Designing a nanobody against a Megamonas restriction endonuclease

The target was a restriction endonuclease from Megamonas, possibly a single domain of it: MKTYIECKYWNSNKTIGREEIQKLAGAAMMDGVKNAIFITTSTYNENAFETARALNKNGFNINLWTTKDLLAFINK

The starting binder was this nanobody, numbered sequentially along its chain: EVKLVESGGGLVQPGGSLRLSCAASGSIDRLITVGWYRQTPGKQRDLVADIMPGGNKYYGDSVKGRFTISRDNTKNTVYLQMNSLKPEDTAVYYCYGQDLFFNQYWGQGTQVTVSS

Predicted starting complex, target first:
């Protein structure tokens, strides 16, 4: 099975926490995707990072970006 | 394509400091994340810290507040400043990077030993 880049861009006025990461990872799992870059227009709290870290110990490869990370990456 | 080389490891007393450097042969601008893992014999590699292209940083619980990750894209280098070192920090420290296609690149590792 080939690994594809999955970029989830979503606009939120709220800080992204554990529940949103769990929802996104669940959707990715249902699509057979374990490698992903999640991108938000807001920020992630510490529980979001802890959740991604726990998922990554269990077969996922989730990268948490904000739009600042995206812009820095594409503006080289 | 990207080769990573660590330096700065060594022997240090508890409470001491070390600064690790990771020099990249390719551009770290093309990496979706760069950072540091560490490993003790018989255990899996644990995330120590990583840093995203826009400067967002992430730390493992055991090093938070004591270690600082940074990157200098113009020098193709990632740094790990390790303060208030404890014997539990003894490990081989690996630089790693991941590209847009999720390929992972690993350095050969540098030994850090914290003991009296």
């Amino acid at each position: 099975m080939k690994t594809y880049i999955e970029c989830k861009y979503w606009n939120s006025n709220k800080t992204i926490g554990r529940e949103e990461i769990q929802k996104l990872a669940g959707a990715a799992m249902m699509d057979g995707v374990k490698n992903a870059i999640f991108i938000t227009t807001s920020t992630y709290n510490e529980n979001a990072f802890e959740t991604a870290r726990a998922l990554n110990k269990n077969g996922f490869n989730i990268n948490l970006w904000t739009t600042k990370d995206l812009l820095a990456f594409i503006n080289k | 394509e990207v080769k990573l080389v660590e330096s700065g490891g060594g022997l240090v007393q508890p409470g001491g400091s070390l600064r690790l450097s990771c020099a990249a042969s390719g551009s770290i601008d093309r990496l979706i994340t760069v950072g540091w893992y560490r490993q003790t014999p018989g255990k899996q590699r644990d995330l120590v810290a990583d840093i995203m292209p826009g400067g967002n940083k992430y730390y493992g619980d055991s090093v938070k507040g004591r270690f600082t990750i940074s990157r200098d894209n113009t020098k193709n280098t990632v740094y790990l400043q390790m303060n208030s070192l404890k014997p539990e920090d003894t490990a081989v420290y690996y630089c790693y990077g991941q590209d847009l296609f999720f390929n992972q690149y690993w350095g050969q590792g540098t030994q850090v030993t914290v003991s009296s």

Every structure and every effect on binding described here came from computation, not from experiment.

In the starting binder, Gly54Ala + Leu100Asn sharply reduced predicted binding, leaving no reliable model of the complex. The backbone of Gly54 in CDR2 had hydrogen-bonded to target Asp69, and Leu100 in CDR3 had rested against target Phe73. A methyl group may have crowded the loop, or a polar amide may have suited the aromatic ring poorly. The starting design remained the current lead.

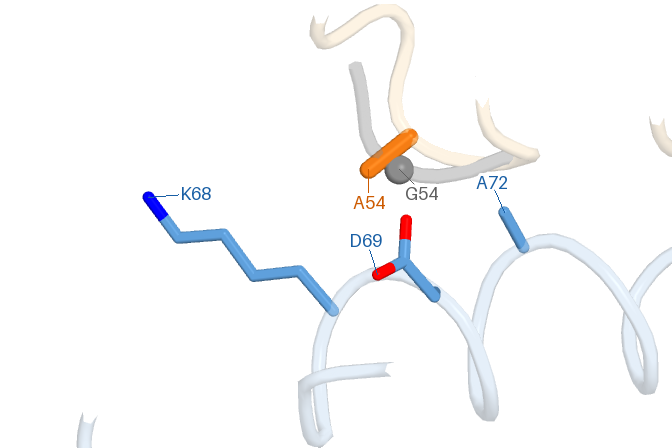
Gly54Ala is shown near target Lys68, Asp69 and Ala72, with the old side chain gray, the new one orange and target residues blue. Throughout, dashed lines are the polar contacts of just the one model drawn; the text follows the consensus of the predictions, so the two can differ.

If Pro53Asp + Phe101Tyr were made, binding would probably be severely compromised, and this candidate was dropped. Pro53 had lain against target Trp65, Asp69 and Phe73, whereas Phe101 in CDR3 had no steady contact. Placing a carboxylate beside aromatic rings and another acid was the likelier problem.

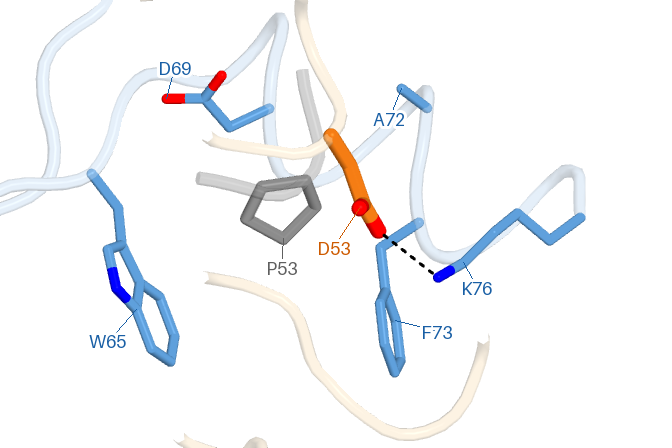
Pro53Asp is shown with target Trp65, Asp69 and Phe73.

Judged against the current lead, Asp29Ser + Tyr58Asp conferred improved predicted binding and was carried forward. In CDR1, Ser29 still touched target Lys76, though the backbone hydrogen bond was gone. In CDR2, Asp58 kept the tyrosine's contacts with target Phe49 and Arg53 and added a salt bridge to that arginine, plausibly outweighing repulsion from target Glu46. The binder's Met52, Gly55 and Asn56 also gained contacts, so the salt bridge could not take sole credit.

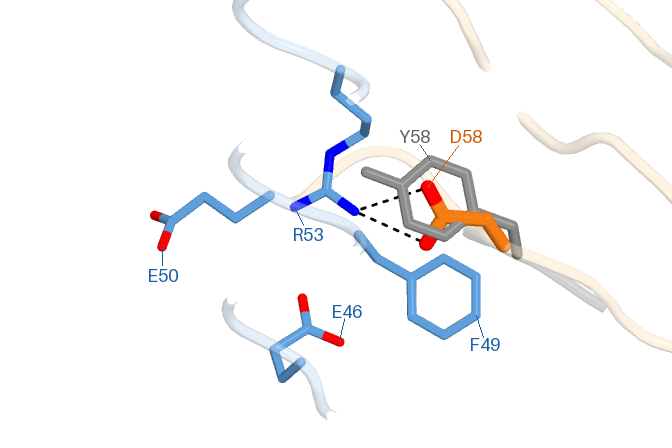
Tyr58Asp is shown with target Glu46, Phe49 and Arg53.

With Ile32Val + Asn56Pro applied, binding was presumably much reduced, and the current lead stood. Ile32 in CDR1 had nestled against target Ile37, Trp65 and Phe73, with a backbone hydrogen bond to Trp65. Asn56 had bonded to the backbone of target Leu64 and, through its own backbone, to Asp69. Valine fills less space and proline cannot donate a hydrogen bond, so either could explain why no credible complex emerged.

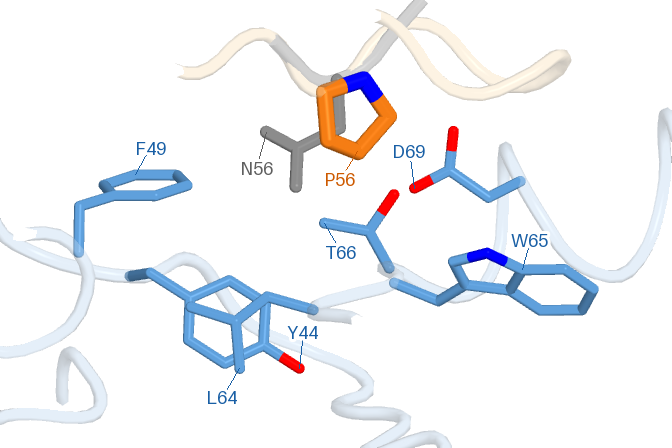
Asn56Pro is overlaid on the earlier pose, near target Leu64, Trp65 and Asp69.

Following Gly54Ala + Phe101Ile, the binder was expected to bind far less tightly, and neither change was kept. Phe101 had only grazed target Met1. Both candidates carrying Ala54 had lost a dependable pose, suggesting that the loop needed glycine's small size or backbone freedom to reach target Asp69.

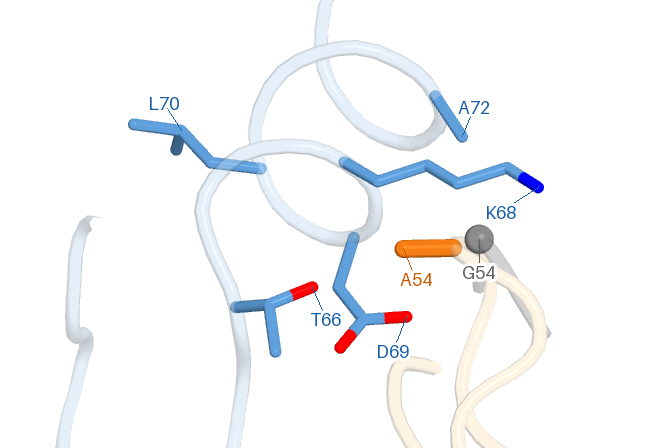
Gly54Ala is overlaid on the earlier pose, near target Lys68, Asp69 and Ala72.

In this binder, Leu100Ile + Phe102Leu greatly reduced predicted binding and was set aside. Leu100 had touched target Phe73, while Phe102 had spread across target Met1, Thr3, Asn35, Ala36, Ile37 and Asn61. Leucine may have been unable to cover that surface as a flat ring did.

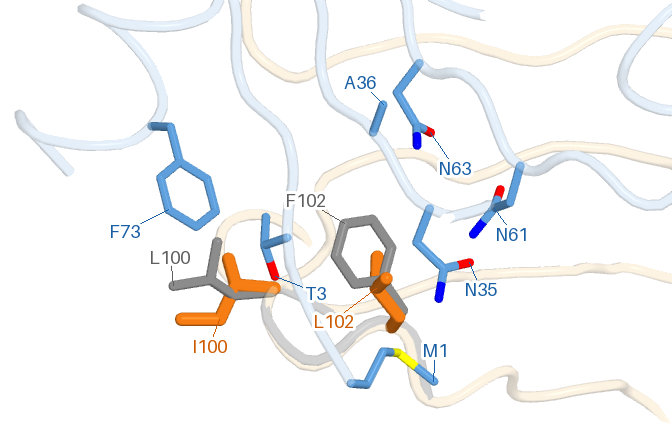
Phe102Leu and Leu100Ile are overlaid on the earlier pose, near target Thr3, Asn35, Ala36 and Phe73.

If Arg30Ser + Gly54Gln were made, binding would probably be badly compromised, so the current lead was retained. Arg30 in CDR1 had merely brushed target Phe73. Suspicion again fell on position 54, where a long side chain could have disrupted the backbone's approach to target Asp69.

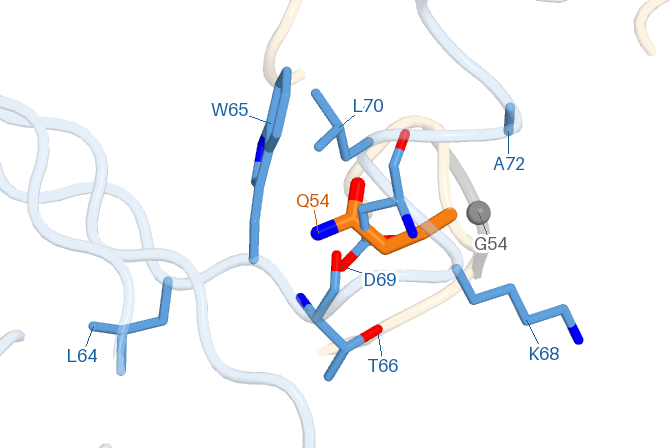
Gly54Gln is overlaid on the earlier pose, near target Thr66, Lys68 and Asp69.

Judged against the current lead, Gly54Ser + Asn56Ser conferred greatly diminished predicted binding and was discarded. Both original residues had made backbone hydrogen bonds to target Asp69. Even serine may have been too large at 54, and it may have been too short at 56 to reach the backbone of target Leu64.

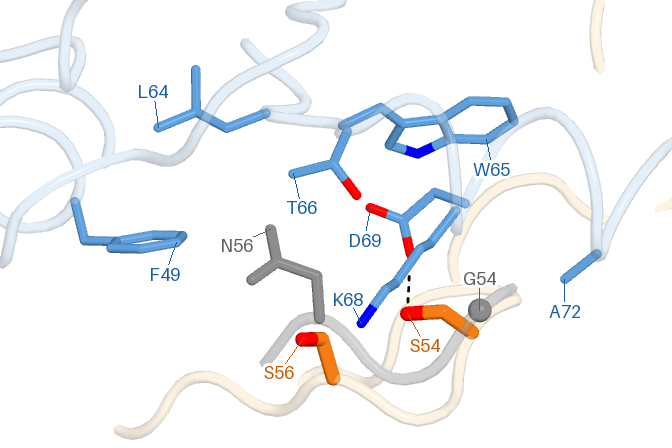
Gly54Ser and Asn56Ser are shown with target Leu64, Trp65 and Asp69.

With Ser29Ala + Ile32Tyr applied, binding was presumably much reduced, and the candidate went no further. Ser29 had touched only target Lys76, whereas Ile32 had fitted among target Ile37, Trp65 and Phe73. With both smaller valine and bulkier tyrosine appearing in candidates that could not be docked convincingly, this site seemed to select for shape as well as hydrophobicity.

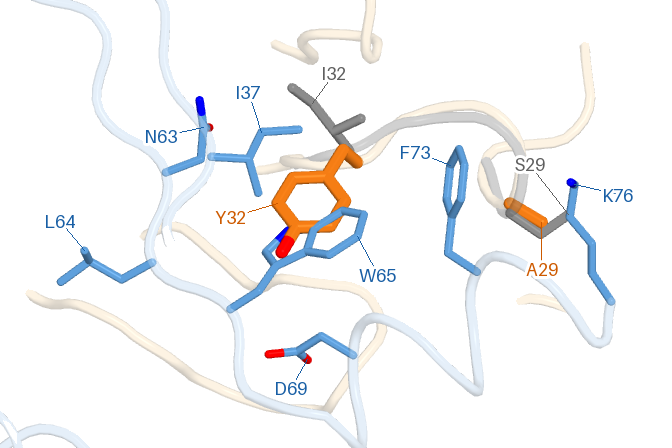
Ile32Tyr and Ser29Ala are overlaid on the earlier pose, near target Ile37, Trp65, Phe73 and Lys76.

Following Pro53His + Phe101Ile, the binder was predicted to bind far less tightly, and the current lead was unchanged. Phe101 had contributed little contact. Histidine, like aspartate before it, removed the compact, rigid proline ring from target Trp65, Asp69 and Phe73, so shape may have mattered beyond charge.

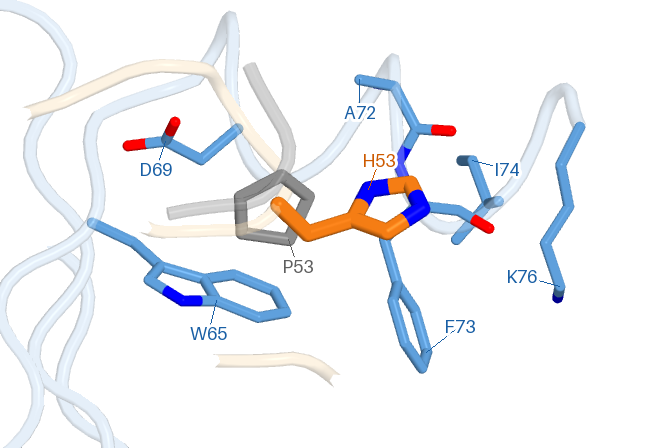
Pro53His is overlaid on the earlier pose, near target Trp65, Asp69 and Phe73.

In this binder, Ile32Val + Asp58Glu steeply reduced predicted binding and was not adopted. Glutamate preserved the charge that had paired with target Arg53, but its extra length might have spoiled the geometry or approached target Glu46. Valine again trimmed the side chain facing target Ile37, Trp65 and Phe73. Without a trustworthy pose, these explanations could not be separated.

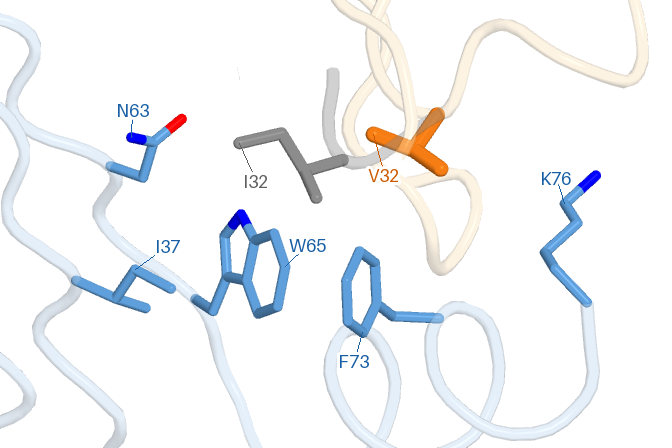
Ile32Val is shown with target Ile37, Trp65 and Phe73.

If Tyr59Asn + Leu100Ile were made, binding would probably be improved, and this candidate became the current lead. Asn59 in CDR2 kept the backbone hydrogen bond to target Arg53, and Ile100 stayed against target Phe73. The binder's Thr33 gained a hydrogen bond to target Asn63, but the changed residues' own contacts did not explain the improvement. The tolerance of Ile100 here pointed to Phe102Leu as the damaging change in their earlier pairing.

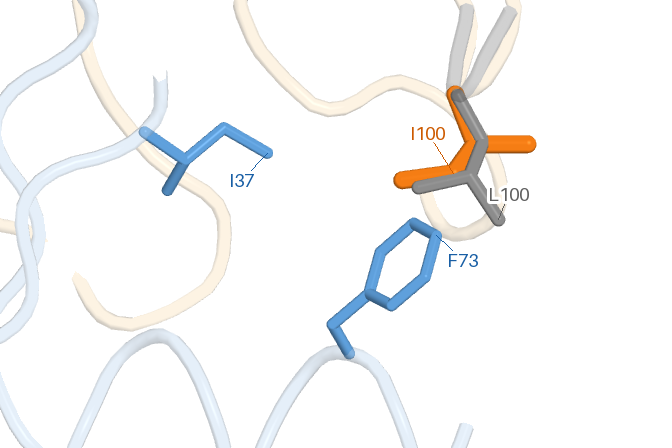
Leu100Ile is shown with target Ile37 and Phe73.

Judged against the current lead, Arg30Asn + Phe101Asn conferred improved predicted binding and took its place. Arg30 had only skimmed target Phe73 and Lys76, whereas Asn30 lay against Lys76 and hydrogen-bonded to it. A neutral amide plausibly suited that lysine better than another positive charge. Position 101 had no steady contact before or after, so its contribution was unclear.

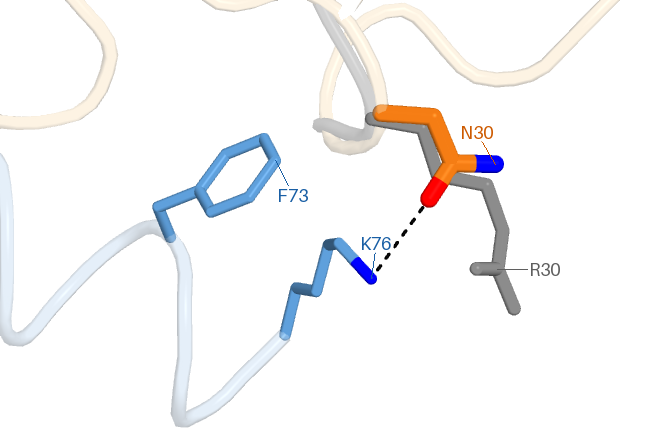
Arg30Asn is shown with target Phe73 and Lys76.

With Leu31Asp + Gly55Ala applied, binding was presumably much reduced, and both changes were abandoned. Leu31 in CDR1 had lightly touched target Phe73, and the Gly55 backbone had bonded to target Asp69. A charge near the aromatic patch or a methyl group in the tight CDR2 turn could each have cost the binder its pose.

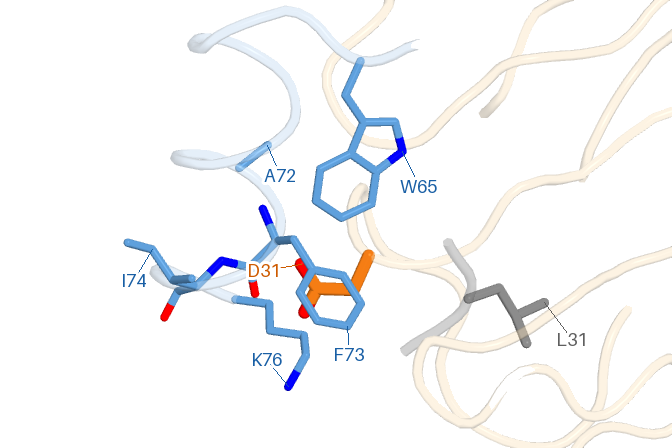
Leu31Asp is overlaid on the earlier pose, near target Trp65, Phe73 and Lys76.

Following Lys57Val + Phe102Leu, the binder was expected to bind far less tightly, and the current lead stayed. The binder's Lys57 in CDR2 had made only glancing contact with target Phe49. Phe102 had covered target Thr3, Asn35, Ala36 and Ile37, and this second large loss with leucine strengthened the case for its ring.

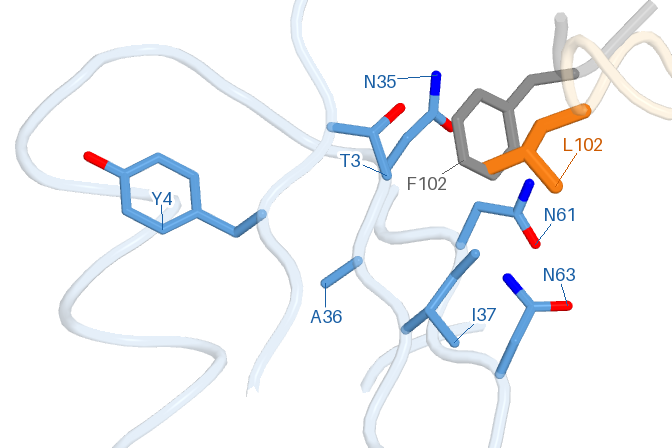
Phe102Leu is shown with target Thr3, Asn35, Ala36 and Ile37.

In this binder, Met52Ile + Asp58His greatly reduced predicted binding and was not kept. Flexible Met52 had reached target Asn63, Leu64, Trp65 and Asp69, but branched isoleucine touched only Asp69. His58 still met target Phe49 but lost the salt bridge to Arg53. The binder's Ser29 and Ile32 also lost contacts, while its framework residues Gln44 and Asp46 engaged target Lys57, suggesting that the whole nanobody had shifted.

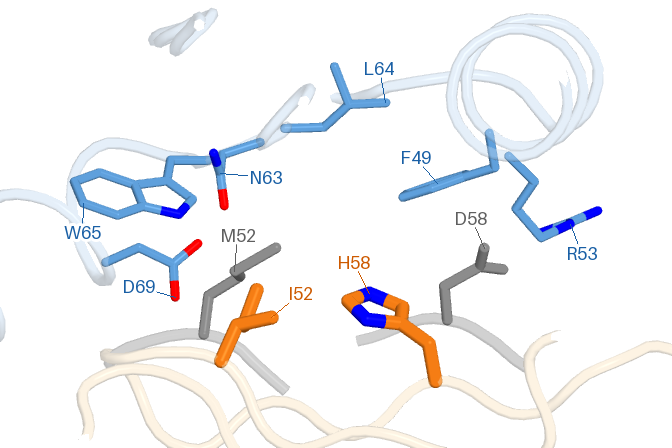
Met52Ile and Asp58His are shown with target Phe49, Arg53, Trp65 and Asp69.

The best design carried Asp29Ser + Arg30Asn + Tyr58Asp + Tyr59Asn + Leu100Ile + Phe101Asn. It had a confidently modelled interface and far better predicted binding than the start.

Its sequence was: EVKLVESGGGLVQPGGSLRLSCAASGSISNLITVGWYRQTPGKQRDLVADIMPGGNKDNGDSVKGRFTISRDNTKNTVYLQMNSLKPEDTAVYYCYGQDINFNQYWGQGTQVTVSS

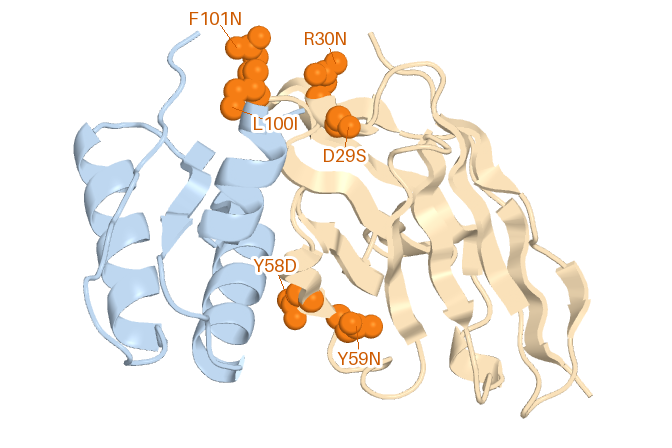
The final complex is shown with the target pale blue, the binder pale orange and side chains that differ from the start as orange spheres.

The predictions favored closely fitted nonpolar side chains over target Ile37, Trp65 and Phe73, supplied by the binder's Ile32, Met52, Pro53 and Ile100, with the aromatic Phe102 covering target Thr3 and Asn35 through Ile37. They also favored keeping the binder's Gly54, Gly55 and Asn56, whose backbones all bonded to target Asp69.

Around this core, the preferred design placed a short acid at binder position 58 against target Arg53 and small, neutral polar residues at 29 and 30 beside target Lys76. The binder's Thr33 and Gln98 hydrogen-bonded to target Asn63, and its framework residues Asp61 and Lys64 formed salt bridges with target Arg53 and Glu46, respectively.

Since changes always came in pairs, each preference remained an inference. On that evidence, the predictions argued against adding side chains at binder positions 54 and 55, resizing Ile32, replacing Met52, Pro53, Asn56 or Asp58, putting a charge near target Phe73, or giving up the ring of Phe102.